A tryptophan on a β-strand is the most distinctive residue of this site on peptidyl-tRNA hydrolase. A short loop joins its strand to a largely polar helix, and acidic side chains lie nearby. The binder is a 92-residue minibinder that meets this surface with its third and fourth helices. None of the binders described here has been made or assayed, and all structures and effects on binding are computed.

Target sequence: MCTEARRYVYILVRKDLELKDIIVQTAHASYESAKEFKNNADRTSIIVLEVKDLYKLNDAKSYLNSNGINWTVYTEKSLGFGETAISTEALNNEQRKIMRKFQLLKV

Starting binder: SYMDDIDALFDELEALAESDGDDSEEKFQAALQRLAEIVQKMKAQMDKEKGKHLMNFAKSMMSALKQKMKQKNKKRLKNLLKNFRITMRTFD

Predicted complex (target, then binder):
Amino acid sequence: MCTEARRYVYILVRKDLELKDIIVQTAHASYESAKEFKNNADRTSIIVLEVKDLYKLNDAKSYLNSNGINWTVYTEKSLGFGETAISTEALNNEQRKIMRKFQLLKV
Amino acid sequence: SYMDDIDALFDELEALAESDGDDSEEKFQAALQRLAEIVQKMKAQMDKEKGKHLMNFAKSMMSALKQKMKQKNKKRLKNLLKNFRITMRTFD
């Protein structure tokens, strides 16, 4: 019988926002990943990482592309923030190794 | 602004990515080359640091698009093209 391994969705959120906004943007990015990649909530953990600003967010996109990881971006149009976070498809343990370069969100 | 020209190319790329035509990969590669030319023109008109970020991003996206077009992975292509277009607006 096939045993389903746990998977991990990574959120990279801009740190140059207020804490209250970081929380909301992280939630949006998680939702976008689930919608885009049809994540199984029962078997999916969420890991939140930080990036300094929009340029570092765009660098993270490039890094994910180079490593063959699907991602999606959340854009906050109503608050004038623009792009605030990206999120990955659900990753297996091997793919998780490439995410170690990023810093866990510290608030 | 180059975004009108870029949006037209992305519309073309998206249509080609969904196409099953015999020459759709060749047309896709040609449209990517036209996009690369526009990106070079954008780089020439921005400060050095911003241009470096633009080129790094665009190269990574074009490499991924070429690979997935060879694999005929329509779902991955659609995701890449959507994200490429959205991100290009941050450089405008």

Each variant is built on the best design so far, called the incumbent, and is compared with it.

## Position 53

Introduced into the binder, H to L at position 53 gives a lower predicted affinity. H53, on helix 3, rests against the target's Y55 and hydrogen-bonds to its D59. The variant cannot be placed reliably, but leucine has no polar group to offer the aspartate, which may explain the loss. Histidine stays.

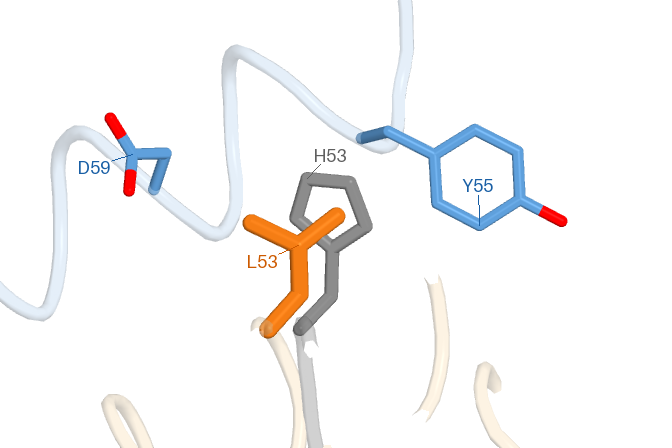
H to L at position 53 beside the target's Y55 and D59, with the old side chain gray, the new one orange and target residues blue. These views use one predicted model apiece and draw its polar contacts as dashes; the text goes by what most predictions agree on, which may be fewer bonds.

## Position 86

If I to E at position 86 is introduced, the predicted verdict for binding is little change. The isoleucine, on helix 4, packs against the target's V73, whereas glutamate only grazes V73 and E83. This hydrophobic contact seems to contribute little, and the incumbent is retained.

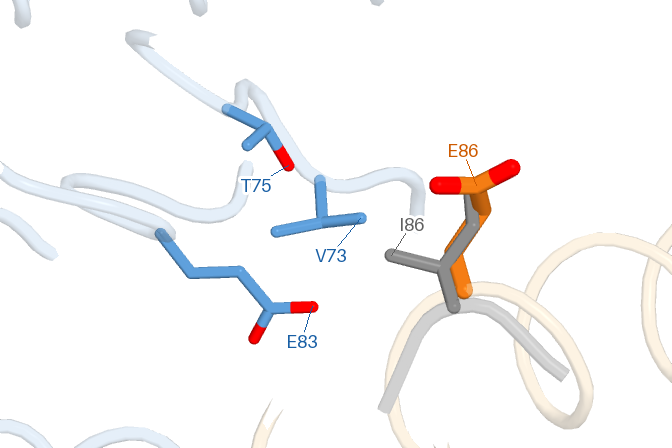
I to E at position 86, with the target's V73, T75 and E83.

## Serine at position 91

The computed binding outcome for F to S at position 91, relative to the incumbent, is a loss. F91, near the end of helix 4, lies against the target's N58. Serine removes that broad surface, and no dependable pose emerges. The edit is dropped.

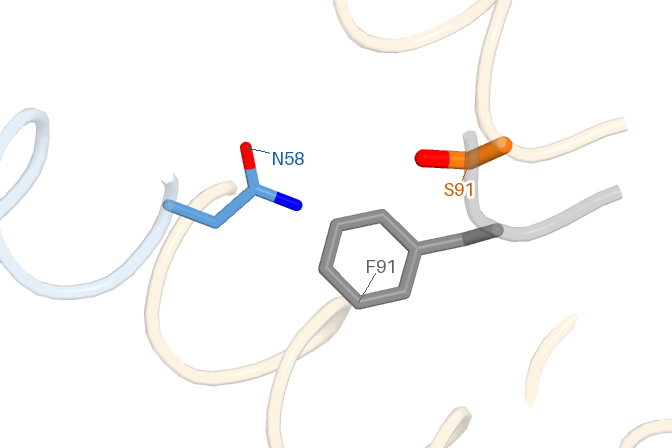
F to S at position 91, with the target's N58.

## Arginine at position 60

The variant with S to R at position 60 shows greatly reduced predicted binding. S60, on helix 3, sits against the target's S62 and hydrogen-bonds to its N65. The variant's placement is uncertain, but a long arginine probably cannot fit where the two helices approach so closely. Serine is kept.

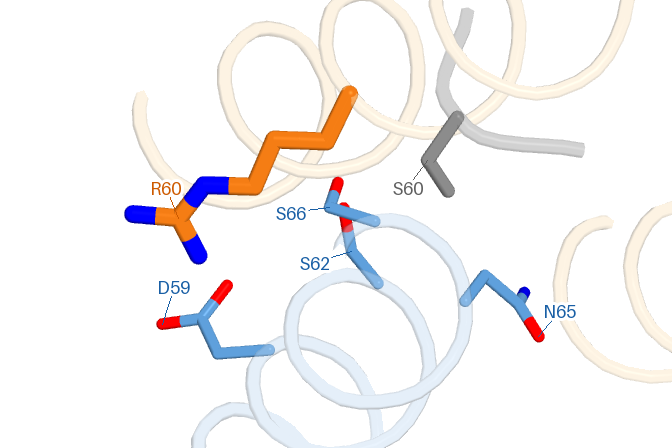
S to R at position 60, with the target's D59, S62, N65 and S66.

## Leucine at position 91

If you change F to L at position 91, predicted binding goes down. Leucine scarcely reaches the target's N58, and the binder's T90 loses its hydrogen bond to that residue. New contacts with the target's W71, V73 and E83 do not compensate. Hydrophobicity alone appears insufficient here, and the edit is rejected.

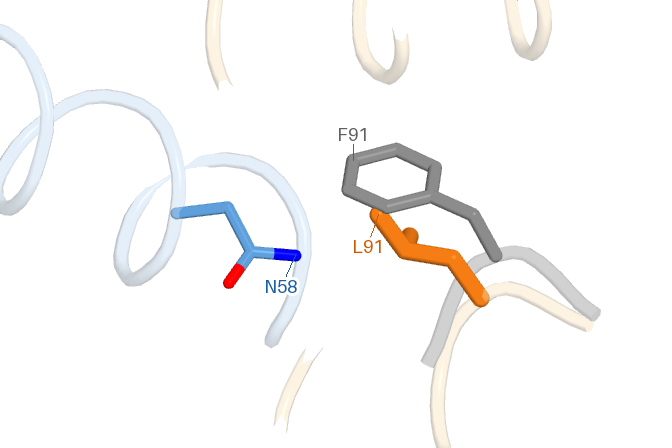
F to L at position 91, with the target's N58.

## Position 76

Introduced into the binder, R to N at position 76 improves the predicted affinity. The arginine, on helix 4, both packs against and hydrogen-bonds to N70 in the target's loop, and asparagine keeps just the bond. The binder's M61 and A64 now meet the target's W71 and N65, respectively, although some contacts lapse, including the bond from binder H53 to target D59. A shorter side chain may let the helices settle more favorably. This variant becomes the incumbent.

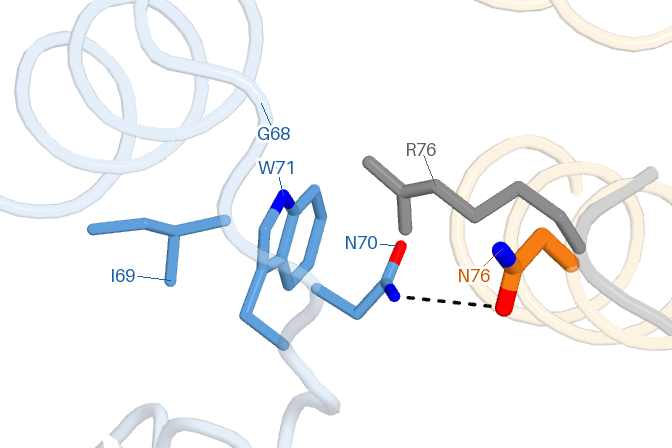
R to N at position 76, with the target's G68, I69, N70 and W71.

## Position 50

If K to F at position 50 is introduced, the predicted verdict is impaired binding. The lysine, on helix 3, only brushes the target's Y55, while phenylalanine packs against it. The binder's T87 also shifts its packing from the target's E83 to its K61. These contacts do not explain the loss, and lysine stays.

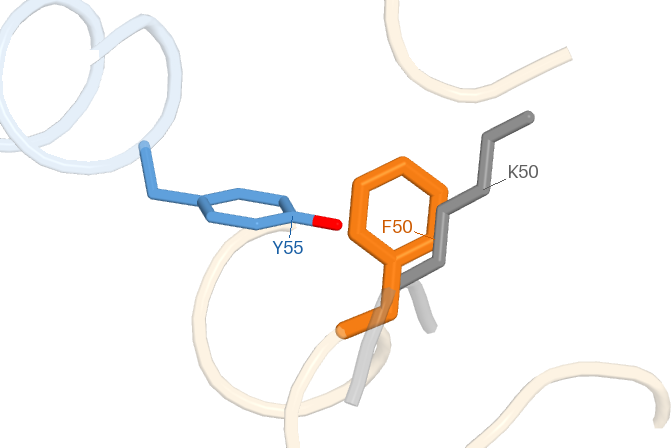
K to F at position 50, with the target's Y55.

## Positions 57 and 60

For F to L at position 57 together with S to D at position 60, the computed binding outcome is a large loss. In the incumbent, F57 on helix 3 packs against the target's K61, and S60 engages its S62 and N65. No trustworthy pose remains. Losing the ring or forcing a charge into a tight space could each be responsible, and both edits are discarded.

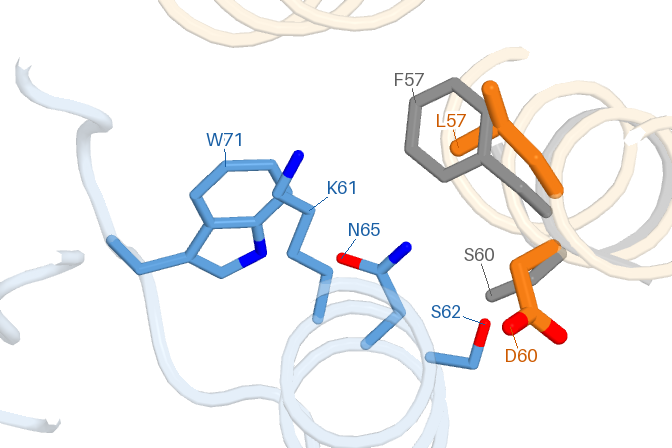
F to L at position 57 and S to D at position 60, laid onto the earlier design's pose, with the target's K61, S62, N65 and W71.

## Glutamine at position 91

The variant with F to Q at position 91 shows reduced predicted binding. In this incumbent, phenylalanine makes only glancing contact with the target's N58, and glutamine does the same, so direct contacts do not account for the result. Since serine and leucine also fare worse, the ring may help support the binder's own structure. F91 is retained.

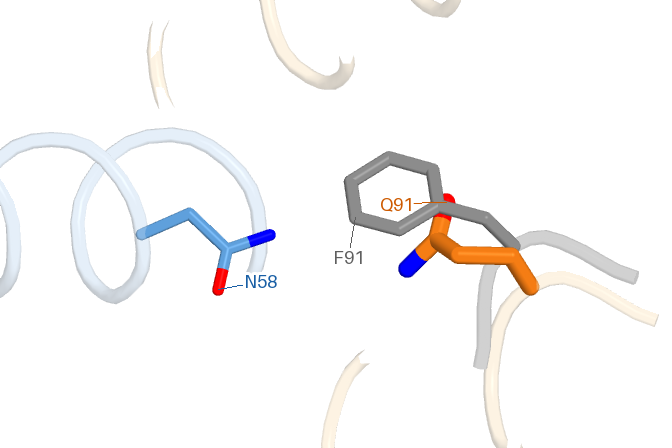
F to Q at position 91, with the target's N58.

## Positions 43 and 68

If you change K to H at position 43 and K to R at position 68, predicted binding goes up. Position 43, on helix 2, has no persistent target contact with either residue. On helix 3, K68 hardly reaches the target's N70, whereas arginine hydrogen-bonds to it. The binder's H53 and F57 also regain the target's D59 and W71, respectively. Arginine's reach offers the more visible explanation, but neither edit is tested alone. Both are carried forward.

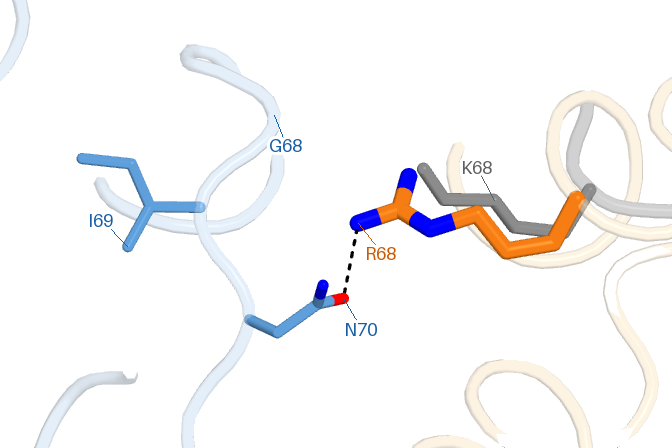
K to R at position 68, with the target's G68, I69 and N70.

## Position 90

Introduced into the binder, T to G at position 90 gives a higher predicted affinity. The threonine, on helix 4, packs against the target's L54 and E83 and hydrogen-bonds to its N58, while glycine merely skims E83. Elsewhere, binder E49 meets target Y55, and binder N83 bonds to target T72. Removing the side chain may allow a better overall fit, worth more than the contacts surrendered. The edit is adopted.

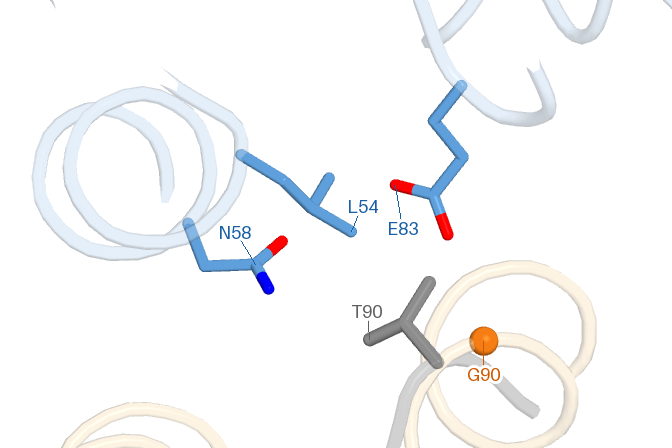
T to G at position 90, with the target's L54, N58 and E83.

## Positions 60 and 79

If S to Q at position 60 and N to L at position 79 are introduced, the predicted verdict is severely impaired binding. Glutamine still touches the target's S62 but loses serine's hydrogen bonds to S62 and N65. Leucine, on helix 4, packs against the target's E36 and F37 but cannot reproduce asparagine's bond to the backbone of W71. Both edits give up polar contacts, so this variant cannot apportion the damage. Neither is kept.

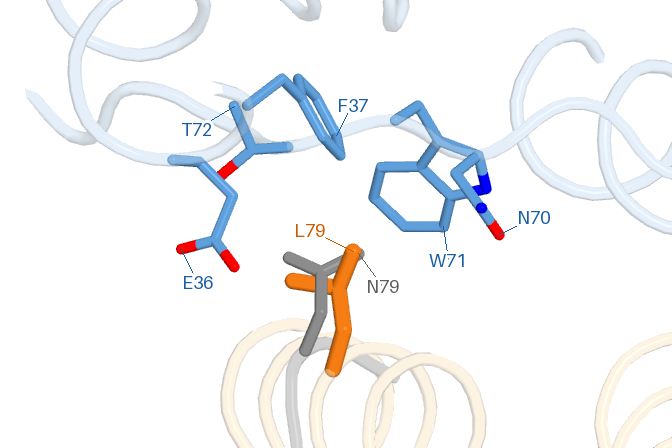
N to L at position 79, with the target's E36, F37, N70, W71 and T72.

## Positions 57 and 68

For F to E at position 57 combined with R to Q at position 68, the computed binding outcome is a heavy loss. F57 packs against the target's K61 and W71, and R68 bonds to its N70. The variant has no convincing pose. Glutamate is presumably a poor substitute for a ring beside tryptophan, and glutamine may be too short, but their effects are not separated. The incumbent stands.

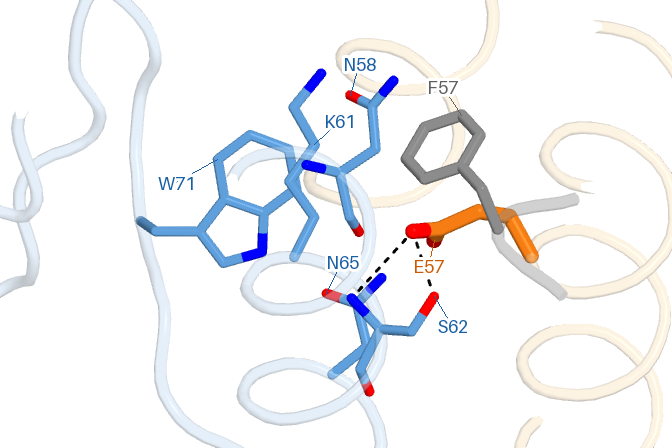
F to E at position 57, with the target's N58, K61, S62, N65 and W71.

## Positions 86 and 91

The variant with I to P at position 86 and F to L at position 91 shows much weaker predicted binding. Packing against the target's V73, E83 and N58 fades or disappears, and the binder's N79 loses its bond to the backbone of target W71. Leucine was already unfavorable alone. Because glutamate was tolerated at position 86, any added harm from proline more likely reflects a distorted helix 4 than lost packing. Both edits are rejected.

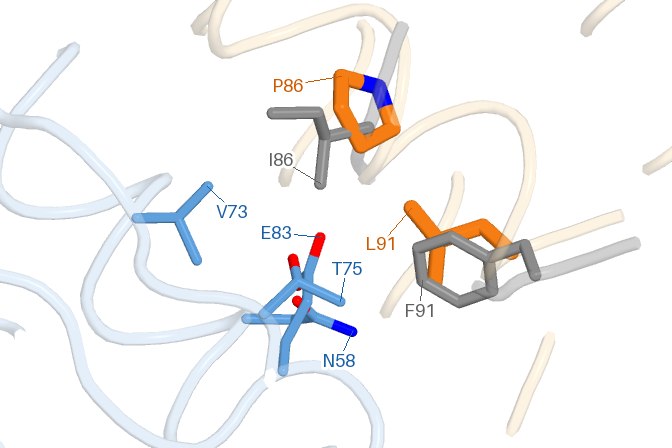
I to P at position 86 and F to L at position 91, with the target's N58, V73, T75 and E83.

## Positions 56 and 61

If you change N to K at position 56 and M to S at position 61, predicted binding rises. Both lie on helix 3. N56 has only fleeting contact with the target's D59 and S62, whereas lysine forms a salt bridge with D59 and packs against S62. Serine trades methionine's packing on the target's W71 for a hydrogen bond to its N65. Both changes plausibly suit the polar target helix, though neither can be credited separately. The pair enters the incumbent.

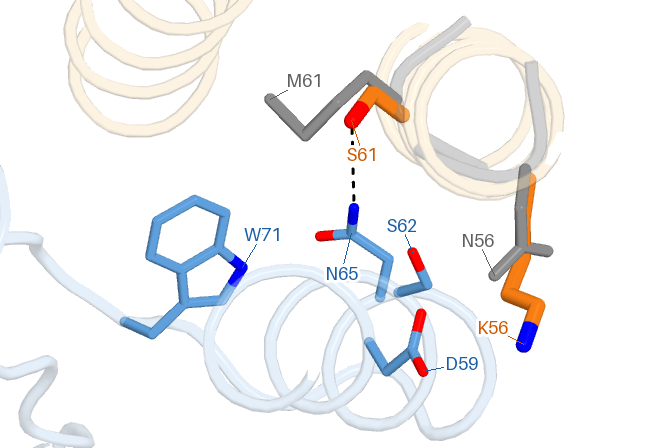
N to K at position 56 and M to S at position 61, with the target's D59, S62, N65 and W71.

## Glutamine at position 60

Introduced into the binder alone, S to Q at position 60 sharply lowers the predicted affinity. Glutamine keeps contact with the target's S62 but loses N65, and the binder's H53 no longer bonds to the target's D59. This edit could therefore account for the earlier loss when it was paired with leucine at position 79. As with arginine, extra bulk probably disturbs the close fit of the helices. Serine remains.

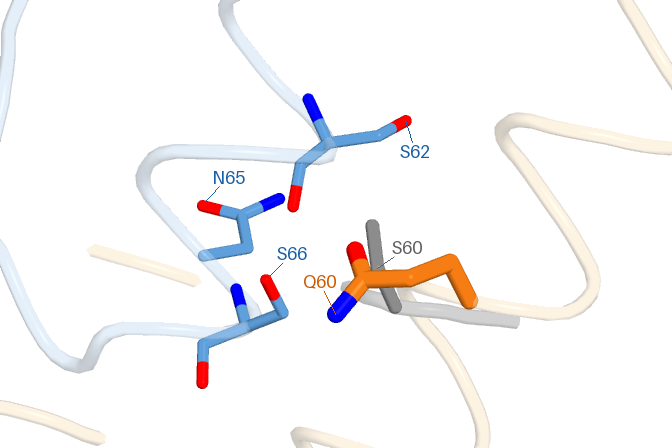
S to Q at position 60, with the target's S62, N65 and S66.

## The resulting design

The best design carries K to H at position 43, N to K at 56, M to S at 61, K to R at 68, R to N at 76 and T to G at 90. It is predicted to bind far better than the starting binder, and its interface is modelled with confidence.

Final binder: SYMDDIDALFDELEALAESDGDDSEEKFQAALQRLAEIVQKMHAQMDKEKGKHLMKFAKSSMSALKQRMKQKNKKNLKNLLKNFRITMRGFD

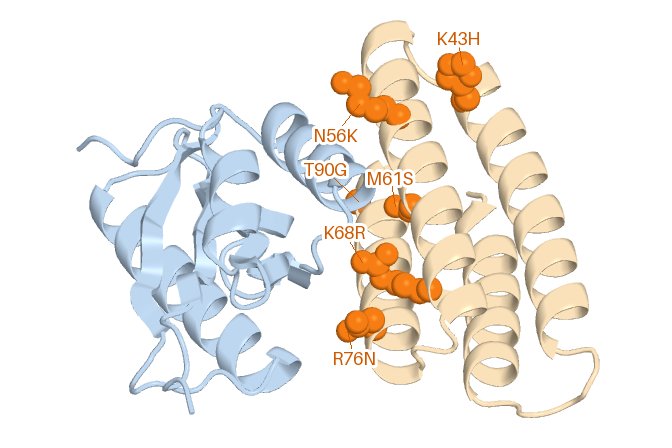
The whole final complex, with the target pale blue, the binder pale orange and side chains that differ from the start as orange spheres.

## What the target favors

Along the target's helix, the predictions favor close, polar complementarity. The clearest preference is for a small serine at binder position 60, facing the target's S62 and N65. Histidine at binder position 53 serves the target's Y55 and D59. Lysine at 56 and serine at 61, favored as a pair, add bonds to the target's D59 and N65. The binder's F57 covers the target's K61 and W71, although it was only replaced alongside other edits.

At the target's loop, the favored design flanks N70 with arginine at binder position 68 and a short asparagine at 76. The binder's N79 and N83 bond to the backbone of the target's strand, while its K82 pairs with target E36 and its T87 with target K61; these roles rest mainly on the modelled structure. Further along helix 4, position 86 tolerates glutamate, 90 favors glycine over threonine, and 91 prefers phenylalanine to every replacement tried.

The predictions argue against bulky or charged residues at binder position 60, leucine at 53, phenylalanine at 50 and, less certainly, proline within helix 4. They favor side chains that let both binder helices sit well against the target, even when an individual contact is given up.